# Supplementary Note: Single and Combined Changes in a Nanobody Against a Regulator of Nucleoside Diphosphate Kinase

## The starting design and how it sits

The target is the Regulator of nucleoside diphosphate kinase from Phenylobacterium; the sequence shown may be one domain of it. The binder is a nanobody, a single antibody domain that binds through three loops, CDR1 to CDR3. Structures and binding effects alike are computed here, not measured, and either may be mistaken. Residues are numbered sequentially along each chain as shown, not by an antibody scheme.

Target sequence: MTTDLPPIYATSEDYERLTALRDKLRPGPGARLLFDELARLQVAAPDVEPFARLGARVRYLNAQNQRIKTARLVMPKEETLHESSVTVTSPMGAALLGLQAGREFAWRDHGGSHRRVTVLEILD

Starting nanobody sequence: QVQLVESGGGLVQAGGSLKVSCAASGRTSGLFFVAWFRQAPGKEREFVSGIFRNDPAYYADSVKGRFTISRDNTKNTVSLQMDSLKPEDTAVYYCAANRKTEISIADENEYDYWGQGTQVTVSS

Structure prediction before any mutation:
Amino acid sequence: MTTDLPPIYATSEDYERLTALRDKLRPGPGARLLFDELARLQVAAPDVEPFARLGARVRYLNAQNQRIKTARLVMPKEETLHESSVTVTSPMGAALLGLQAGREFAWRDHGGSHRRVTVLEILD
Amino acid sequence: QVQLVESGGGLVQAGGSLKVSCAASGRTSGLFFVAWFRQAPGKEREFVSGIFRNDPAYYADSVKGRFTISRDNTKNTVSLQMDSLKPEDTAVYYCAANRKTEISIADENEYDYWGQGTQVTVSS
Repeated sequence: MTTDLPPIYATSEDYERLTALRDKLRPGPGARLLFDELARLQVAAPDVEPFARLGARVRYLNAQNQRIKTARLVMPKEETLHESSVTVTSPMGAALLGLQAGREFAWRDHGGSHRRVTVLEILD
Repeated sequence: QVQLVESGGGLVQAGGSLKVSCAASGRTSGLFFVAWFRQAPGKEREFVSGIFRNDPAYYADSVKGRFTISRDNTKNTVSLQMDSLKPEDTAVYYCAANRKTEISIADENEYDYWGQGTQVTVSS
């Protein structure tokens, strides 16, 4: 299992924001992935290649529907500020958080179905 | 105004290897995703593999681990290395490409440009 998990990064500012968000959320099935990903999140050193930070536009392939989409990764209260956004509290947003281009991440949804996403580009 | 030409098809015994290549010419700088499809006799055309312009790759489950897609930017080609071939891999292999950044990758109707196909035959 563990050798296939890609590293995930945050800026120090985003790490603080995400930790504050986590403290406000109630644990539950819908938040489980986000809690797991926040537990392994690393604050990025200056030389780390671009990653899906808060506010980044991320182009990704959703393996379930085999669609390529572009969306901005956002905090929940920012969801309506952008034409195409994905919130970090959603399963897709939690899965994308901190990934670098070329990385793949897999998880099981609430119903037990296998989900997978591949990051194709970080546009900002 | 993009032409795609496949090459490298042929006859090979089961367990063998074969490499097919797709040469692109014309106004190629805007191509986003280059894919291989295949069509066996009496079956619908199916997605095999694709490569994004920044080199992330995706594979259908039936070929993952056996096939490798790659890009050679100096020759403007995309190649599919097919190892551990099975008789079920017998098909005409087609190269396809598009300029759209949000597509359903397995939907052949989403692709703007198509090659003529190259026959791959895997004997028992």

In the modelled complex, the nanobody covers a patch built mostly of target strands. CDR3 does much of the work: binder Ile103 and Ile105 form backbone-to-backbone hydrogen bonds with target Ile68 and Gln66, and the Ile105 side chain lies against target Leu61, Gln66 and Ile68. Binder Glu102 reaches target Ile68, Lys69 and Thr70, while binder Glu110 pairs with target Arg67. From CDR2, binder Phe52 and Pro56 cover target Leu120, Arg53 forms a salt bridge with target Glu121, and Tyr58 rests on target Leu61. Framework Lys64 pairs with target Glu104. In CDR1, binder Phe32 meets target Arg59 and Ile68.

Each mutant below is compared with the parent, meaning the best design so far.

## A106H

Binder Ala106, late in CDR3, makes only slight contact with target Gln66. The change to histidine puts a larger, polar ring there. It is predicted to be damaging, and the parent stays as it is. The model gives no reliable placement for the mutant, so there are no new contacts to read; a likely reason is that the ring is too bulky for a spot that holds a methyl group.

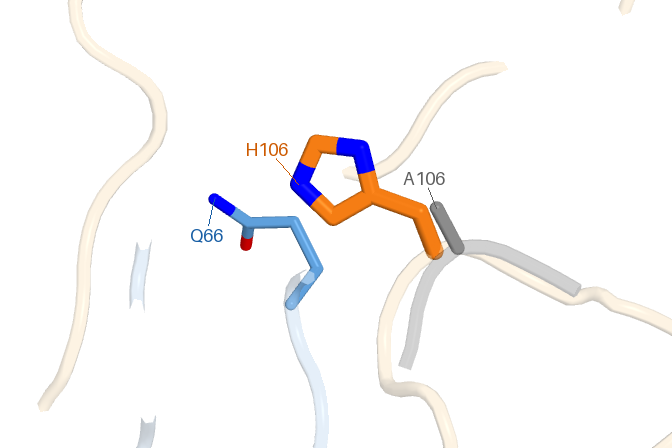
Close-up of A106H beside target Gln66, with the old side chain in gray, the new one in orange and the target's residues in blue. Dashes in these pictures mark polar contacts in a single prediction; the text follows the consensus of the predictions, so the two can differ.

## S104N

Binder Ser104, in the middle of CDR3, hydrogen-bonds to target Arg67. Asparagine keeps the position polar but is larger. Computed binding goes up, and S104N is carried forward into the parent. The hydrogen bond is no longer seen; instead, Asn104 lies against target Arg67. The longer side chain probably offers this big, charged residue more surface to rest on.

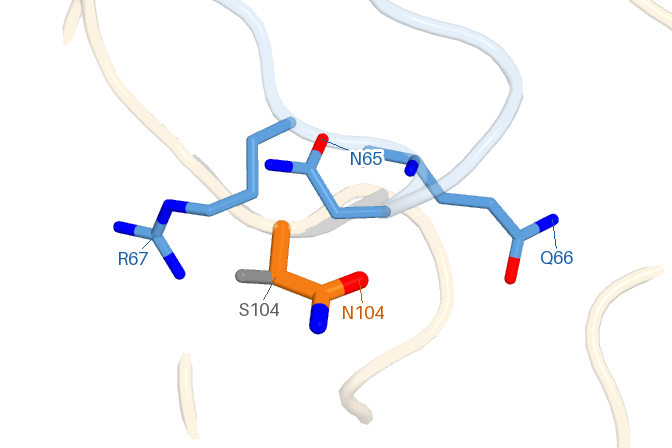
Close-up of S104N with target Asn65, Gln66 and Arg67.

## R53L

Binder Arg53, in CDR2, sits near target Arg59, which has the same charge, though in the starting design it also pairs with target Glu121. Leucine removes the positive charge and with it both the repulsion and the attraction. The mutant is predicted to be damaging, so the parent keeps its arginine. No trustworthy pose emerges for Leu53. The result suggests that attraction to the acidic Glu121 is worth more than relief from Arg59.

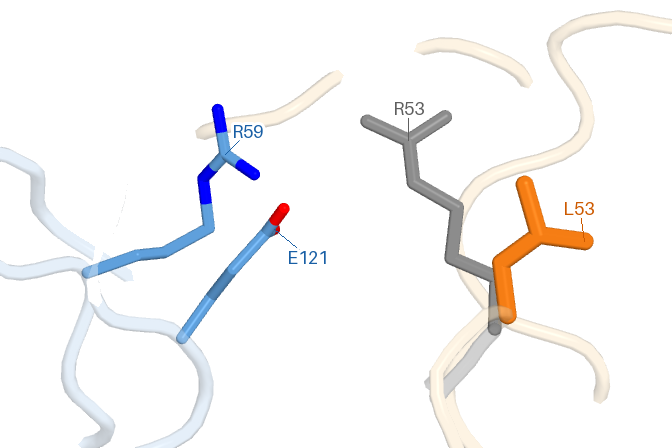
Close-up of R53L with target Arg59 and Glu121.

## T101A

Binder Thr101, early in CDR3, packs against target Arg59. Alanine trims it to a single methyl group. The change is predicted to be strongly advantageous, and Ala101 joins the parent. The new residue only grazes target Arg59 and Ile68, so the gain does not come from its own contacts. Next to it, binder Glu102 picks up a hydrogen bond to target Thr70, and a smaller residue at 101 may be what lets the loop settle this way.

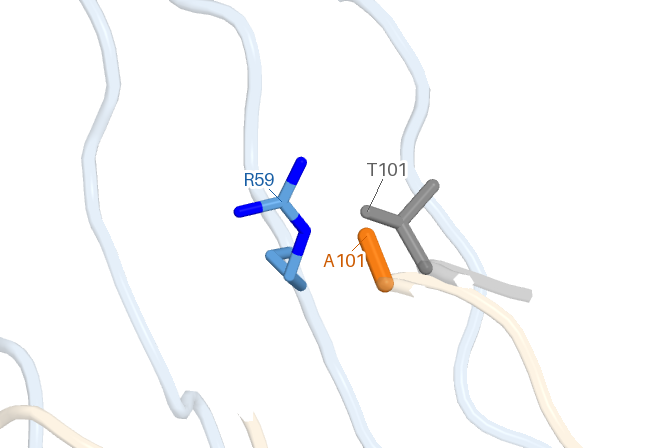
Close-up of T101A with target Arg59.

## I105N

Binder Ile105, in CDR3, packs on target Leu61, Gln66 and Ile68, and its backbone hydrogen-bonds with that of Gln66. Asparagine is somewhat smaller and, above all, polar. Computed binding goes down sharply, and the change is dropped. The modelled complex loses any dependable arrangement. A polar side chain is probably a poor partner for the greasy surface of target Leu61 and Ile68.

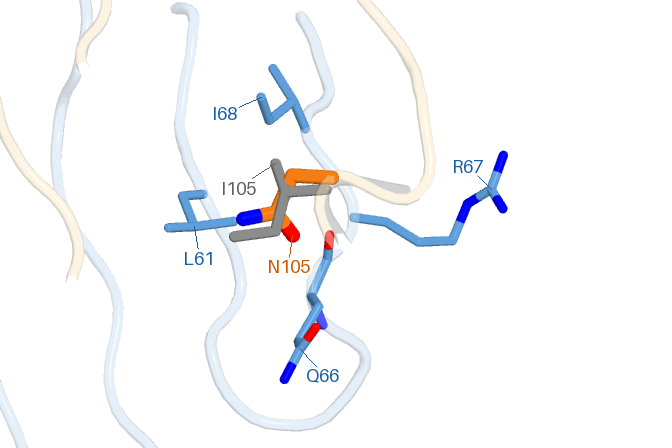
Close-up of I105N with target Leu61, Gln66, Arg67 and Ile68.

## I105A

The same binder residue, Ile105, with the same contacts to target Leu61, Gln66 and Ile68, is now cut back to alanine, which stays nonpolar but loses most of its bulk. This too is predicted to be severely damaging, and the parent retains Ile105. Again no credible pose is found. Taken with I105N, the result suggests that the position needs a side chain both nonpolar and large enough to cover its neighbors.

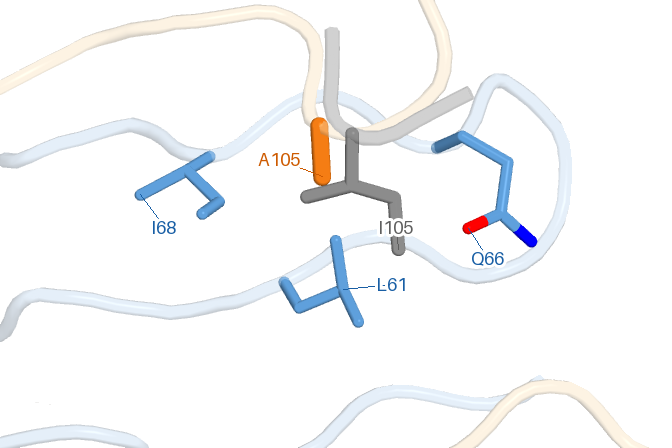
Close-up of I105A with target Leu61, Gln66 and Ile68.

## A101V

Binder Ala101, which just brushes target Arg59 and Ile68, becomes valine, a branched and bulkier nonpolar residue. The mutant is predicted to be damaging and is not kept. Val101 does pack on target Arg59, and binder Tyr58 gains contact with target Thr118. In exchange, Tyr58 loses a hydrogen bond to target Arg116, and two salt bridges vanish: binder Asp61 with target Arg116, and binder Lys64 with target Glu104. Extra bulk at 101 may shift the nanobody enough to cost it these polar contacts.

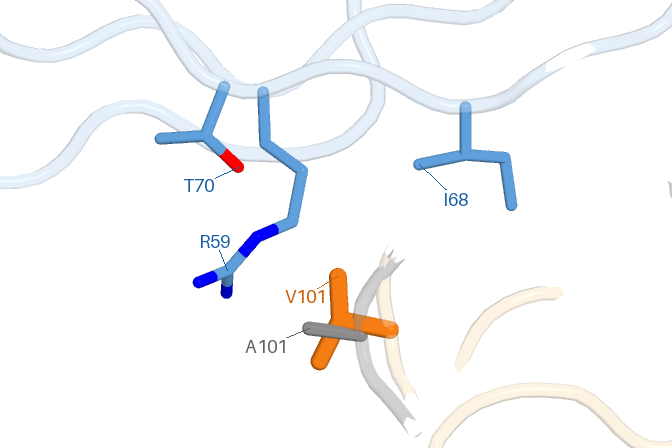
Close-up of A101V with target Arg59, Ile68 and Thr70.

## F32E

Binder Phe32, in CDR1, is by now only in light contact with target Arg59. Glutamate swaps its aromatic ring for a negative charge, which on paper could attract that arginine. Computed binding falls heavily, and the parent keeps Phe32. The model offers no firm pose, so the contacts cannot explain the result. It does show that opposite charges on paper are no guarantee of a gain.

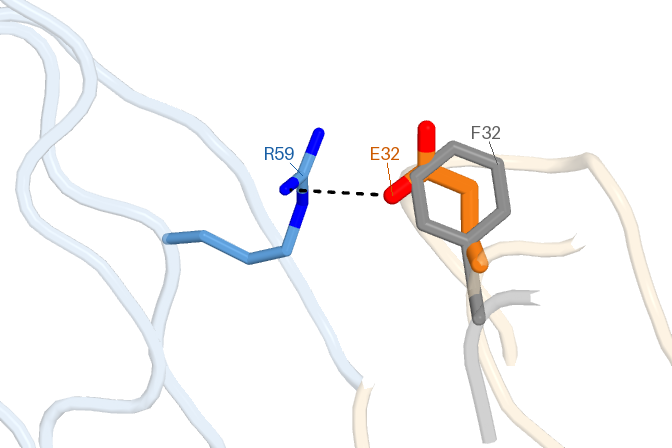
Close-up of F32E with target Arg59.

## N54G + A101S + I103M

Three binder residues change together. Asn54, in CDR2, lightly touches target Leu120 and Glu121; Ala101 grazes target Arg59 and Ile68; Ile103 holds its backbone hydrogen bond with target Ile68. The combination is predicted to be damaging, and none of it is carried forward. Gly54 has no lasting contact with the target, Ser101 makes only faint ones, and Met103 keeps the backbone bond while packing on target Ile68. Binder Glu102 also loses its hydrogen bond to target Thr70. Which change is to blame cannot be told from this mutant.

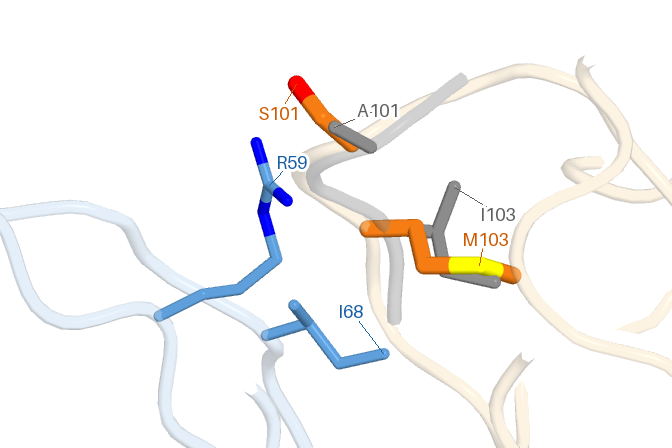
Close-up of I103M and A101S with target Arg59 and Ile68.

## P56V

Binder Pro56, in CDR2, packs on target Gly102 and Leu120. Valine is also nonpolar, but branched and without the proline ring. The change is predicted to be advantageous, and Val56 enters the parent. It keeps both contacts and adds target Ala101, although binder Tyr58 gives up its hydrogen bond to target Arg116. The wider nonpolar contact is the likely benefit.

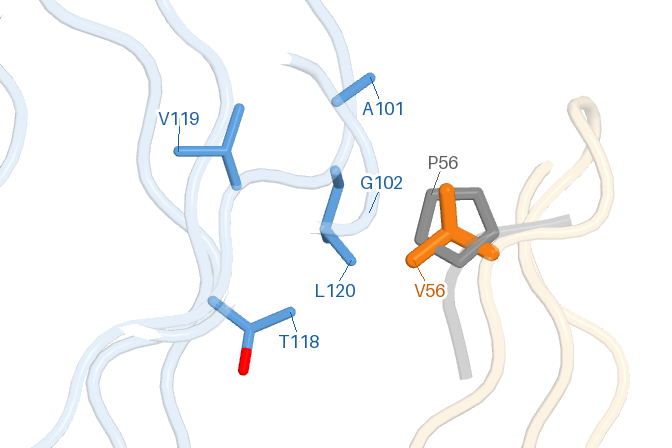
Close-up of P56V with target Ala101, Gly102, Thr118, Val119 and Leu120.

## I103L

Binder Ile103, in CDR3, is held to target Ile68 by a backbone-to-backbone hydrogen bond. Leucine has the same size and the same nonpolar character, with its branch one carbon further out. Computed binding goes down, so Ile103 stays. Yet the backbone bond survives and Leu103 packs on target Ile68, so the contacts do not account for the loss.

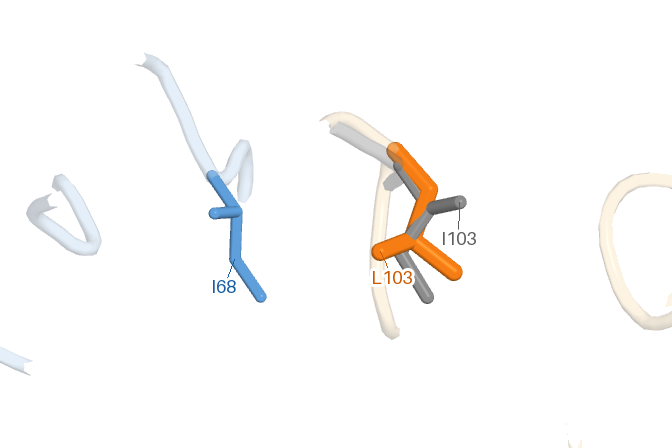
Close-up of I103L with target Ile68.

## I103G

At the same binder position, glycine removes the side chain altogether and leaves only the backbone that bonds to target Ile68. This mutant is likewise predicted to be damaging, and the parent is unchanged. The backbone hydrogen bond remains, and binder Ala101 now packs on target Arg59. Glycine's lack of a nonpolar side chain may be the cost, since the backbone bond alone does not sustain the prediction.

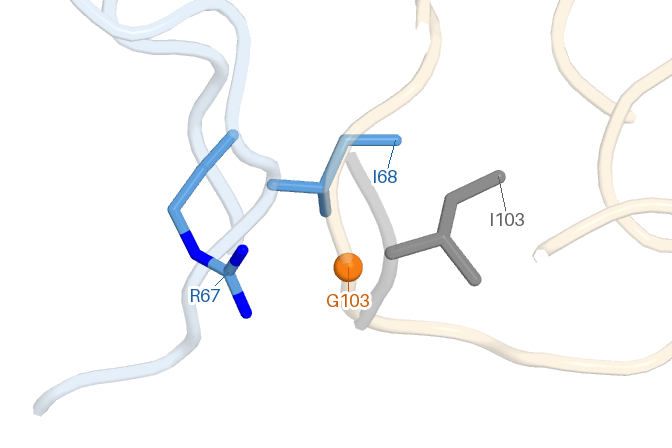
Close-up of I103G with target Arg67 and Ile68.

## F32Y

Binder Phe32, lightly touching target Arg59, becomes tyrosine, which keeps the ring and adds a hydroxyl group. The change is predicted to be tolerated, with binding about level with the parent, which is left as it was. Tyr32 touches target Arg59 as lightly as before. Keeping the aromatic ring, which F32E gives up, is probably why so little moves.

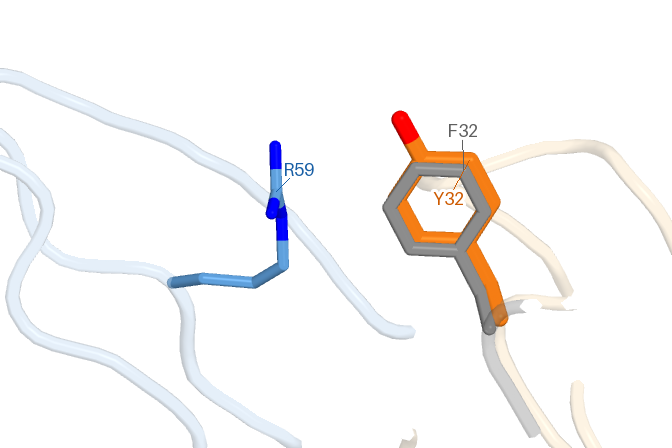
Close-up of F32Y with target Arg59.

## Y58F + N104S + A106Y

Here binder Tyr58 rests on target Leu61, Asn104 lies against target Arg67, and Ala106 barely meets target Gln66. The three changes remove a hydroxyl, restore the original serine and add a large ring. Together they are predicted to be damaging, and the parent keeps all three of its residues. Phe58 spreads over target Leu61, Thr118 and Leu120, Ser104 regains its hydrogen bond to target Arg67, and Tyr106 packs on target Gln66. Elsewhere, binder Val56 loses target Gly102, and the salt bridges from binder Asp61 and Lys64 to target Arg116 and Glu104 disappear. Those losses may outweigh the gains, but no single change can be held responsible.

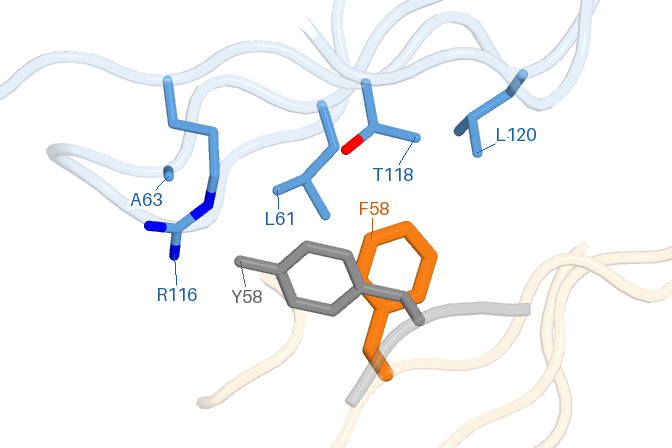
Close-up of Y58F with target Leu61, Ala63, Arg116, Thr118 and Leu120.

## I103Y

Binder Ile103, with its backbone bond to target Ile68, is replaced by tyrosine, a much larger aromatic residue. Computed binding drops steeply, and the change is set aside. Tyr103 keeps the backbone bond and packs on target Ile68. Around it, however, binder Phe52 moves onto target Ile68 and leaves target Arg59 and Glu121, and the salt bridge between binder Asp61 and target Arg116 is lost. The ring is probably too big to fit without displacing its neighbors.

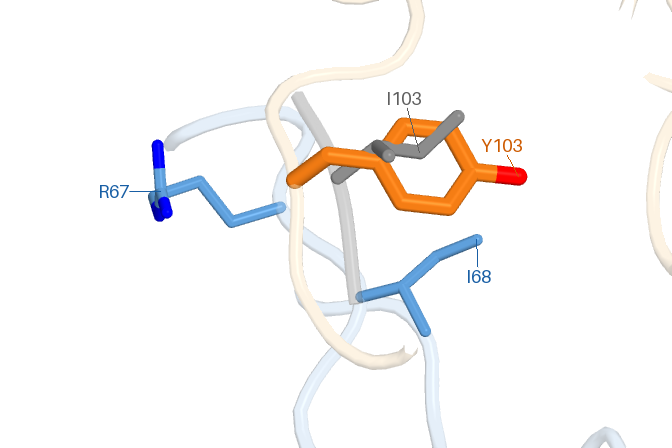
Close-up of I103Y with target Arg67 and Ile68.

## F33W + F52Y + I103L

In this mutant, binder Phe33, in CDR1, starts with no steady contact; Phe52, in CDR2, packs on target Arg59, Leu120 and Glu121; and Ile103 has its backbone bond to target Ile68. The combination is predicted to be advantageous, and all three changes are carried forward. Trp33 now packs on target Ile68. Tyr52 keeps the contacts of Phe52 and adds hydrogen bonds to target Arg59 and Glu121, while Leu103 keeps the backbone bond and packs on target Ile68. Since I103L alone is predicted to be damaging in the same parent, the benefit probably comes from F33W, F52Y or both, though their shares cannot be separated.

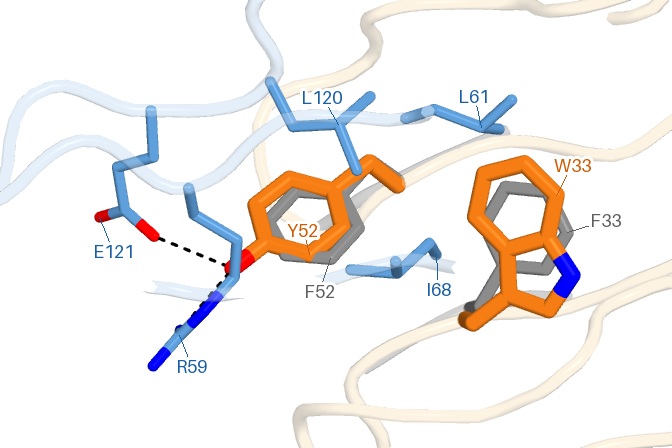
Close-up of F52Y and F33W with target Arg59, Leu61, Ile68, Leu120 and Glu121.

## The final design

This last mutant is the best design overall, and its computed binding is far above that of the starting nanobody. It carries F33W, F52Y, P56V, T101A, I103L and S104N.

Final nanobody sequence: QVQLVESGGGLVQAGGSLKVSCAASGRTSGLFWVAWFRQAPGKEREFVSGIYRNDVAYYADSVKGRFTISRDNTKNTVSLQMDSLKPEDTAVYYCAANRKAELNIADENEYDYWGQGTQVTVSS

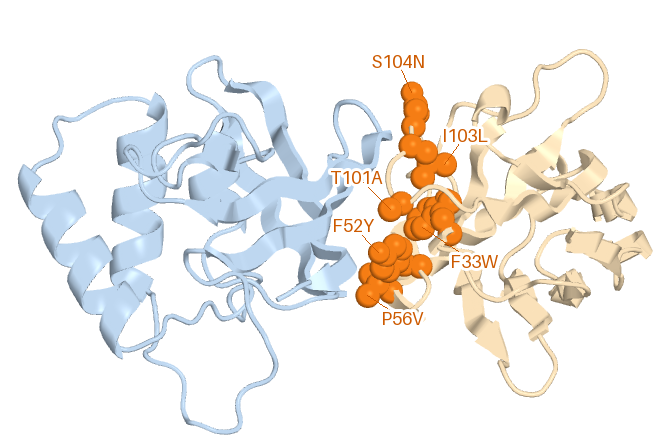
The whole final complex, with the target in pale blue, the binder in pale orange and the side chains that differ from the starting design as orange spheres.

## What this target wants from a binder

The predictions favor a nanobody that lays CDR3 along the target strand around Gln66 and Ile68 and covers the nonpolar surface beside it. Binder position 105 is the clearest anchor: it calls for a large nonpolar side chain, and both a polar and a shortened replacement are predicted to fail badly. Position 103 keeps its backbone bond in every variant, yet is still sensitive. Glycine and especially tyrosine are best avoided, while leucine is unfavorable alone but acceptable alongside Trp33 and Tyr52.

Small is better at 101, where alanine is favored over threonine and valine. Position 106 also seems to suit alanine; histidine is disfavored, and tyrosine has been tried only in company. At 104, asparagine against target Arg67 is favored over serine.

In CDR2, valine at 56 suits the nonpolar surface around target Gly102 and Leu120, and arginine at 53 is worth keeping opposite target Glu121. An aromatic residue that can also hydrogen-bond looks promising at 52, as does tryptophan at 33 over target Ile68, but these two rest on one shared result. Position 32 accepts either phenylalanine or tyrosine and should not carry a negative charge.

Finally, the salt bridges from binder Asp61 and Lys64 to target Arg116 and Glu104 are present in the final design and missing from several weaker mutants. Neither residue has been changed directly, so keeping them is a sensible precaution, not a tested rule.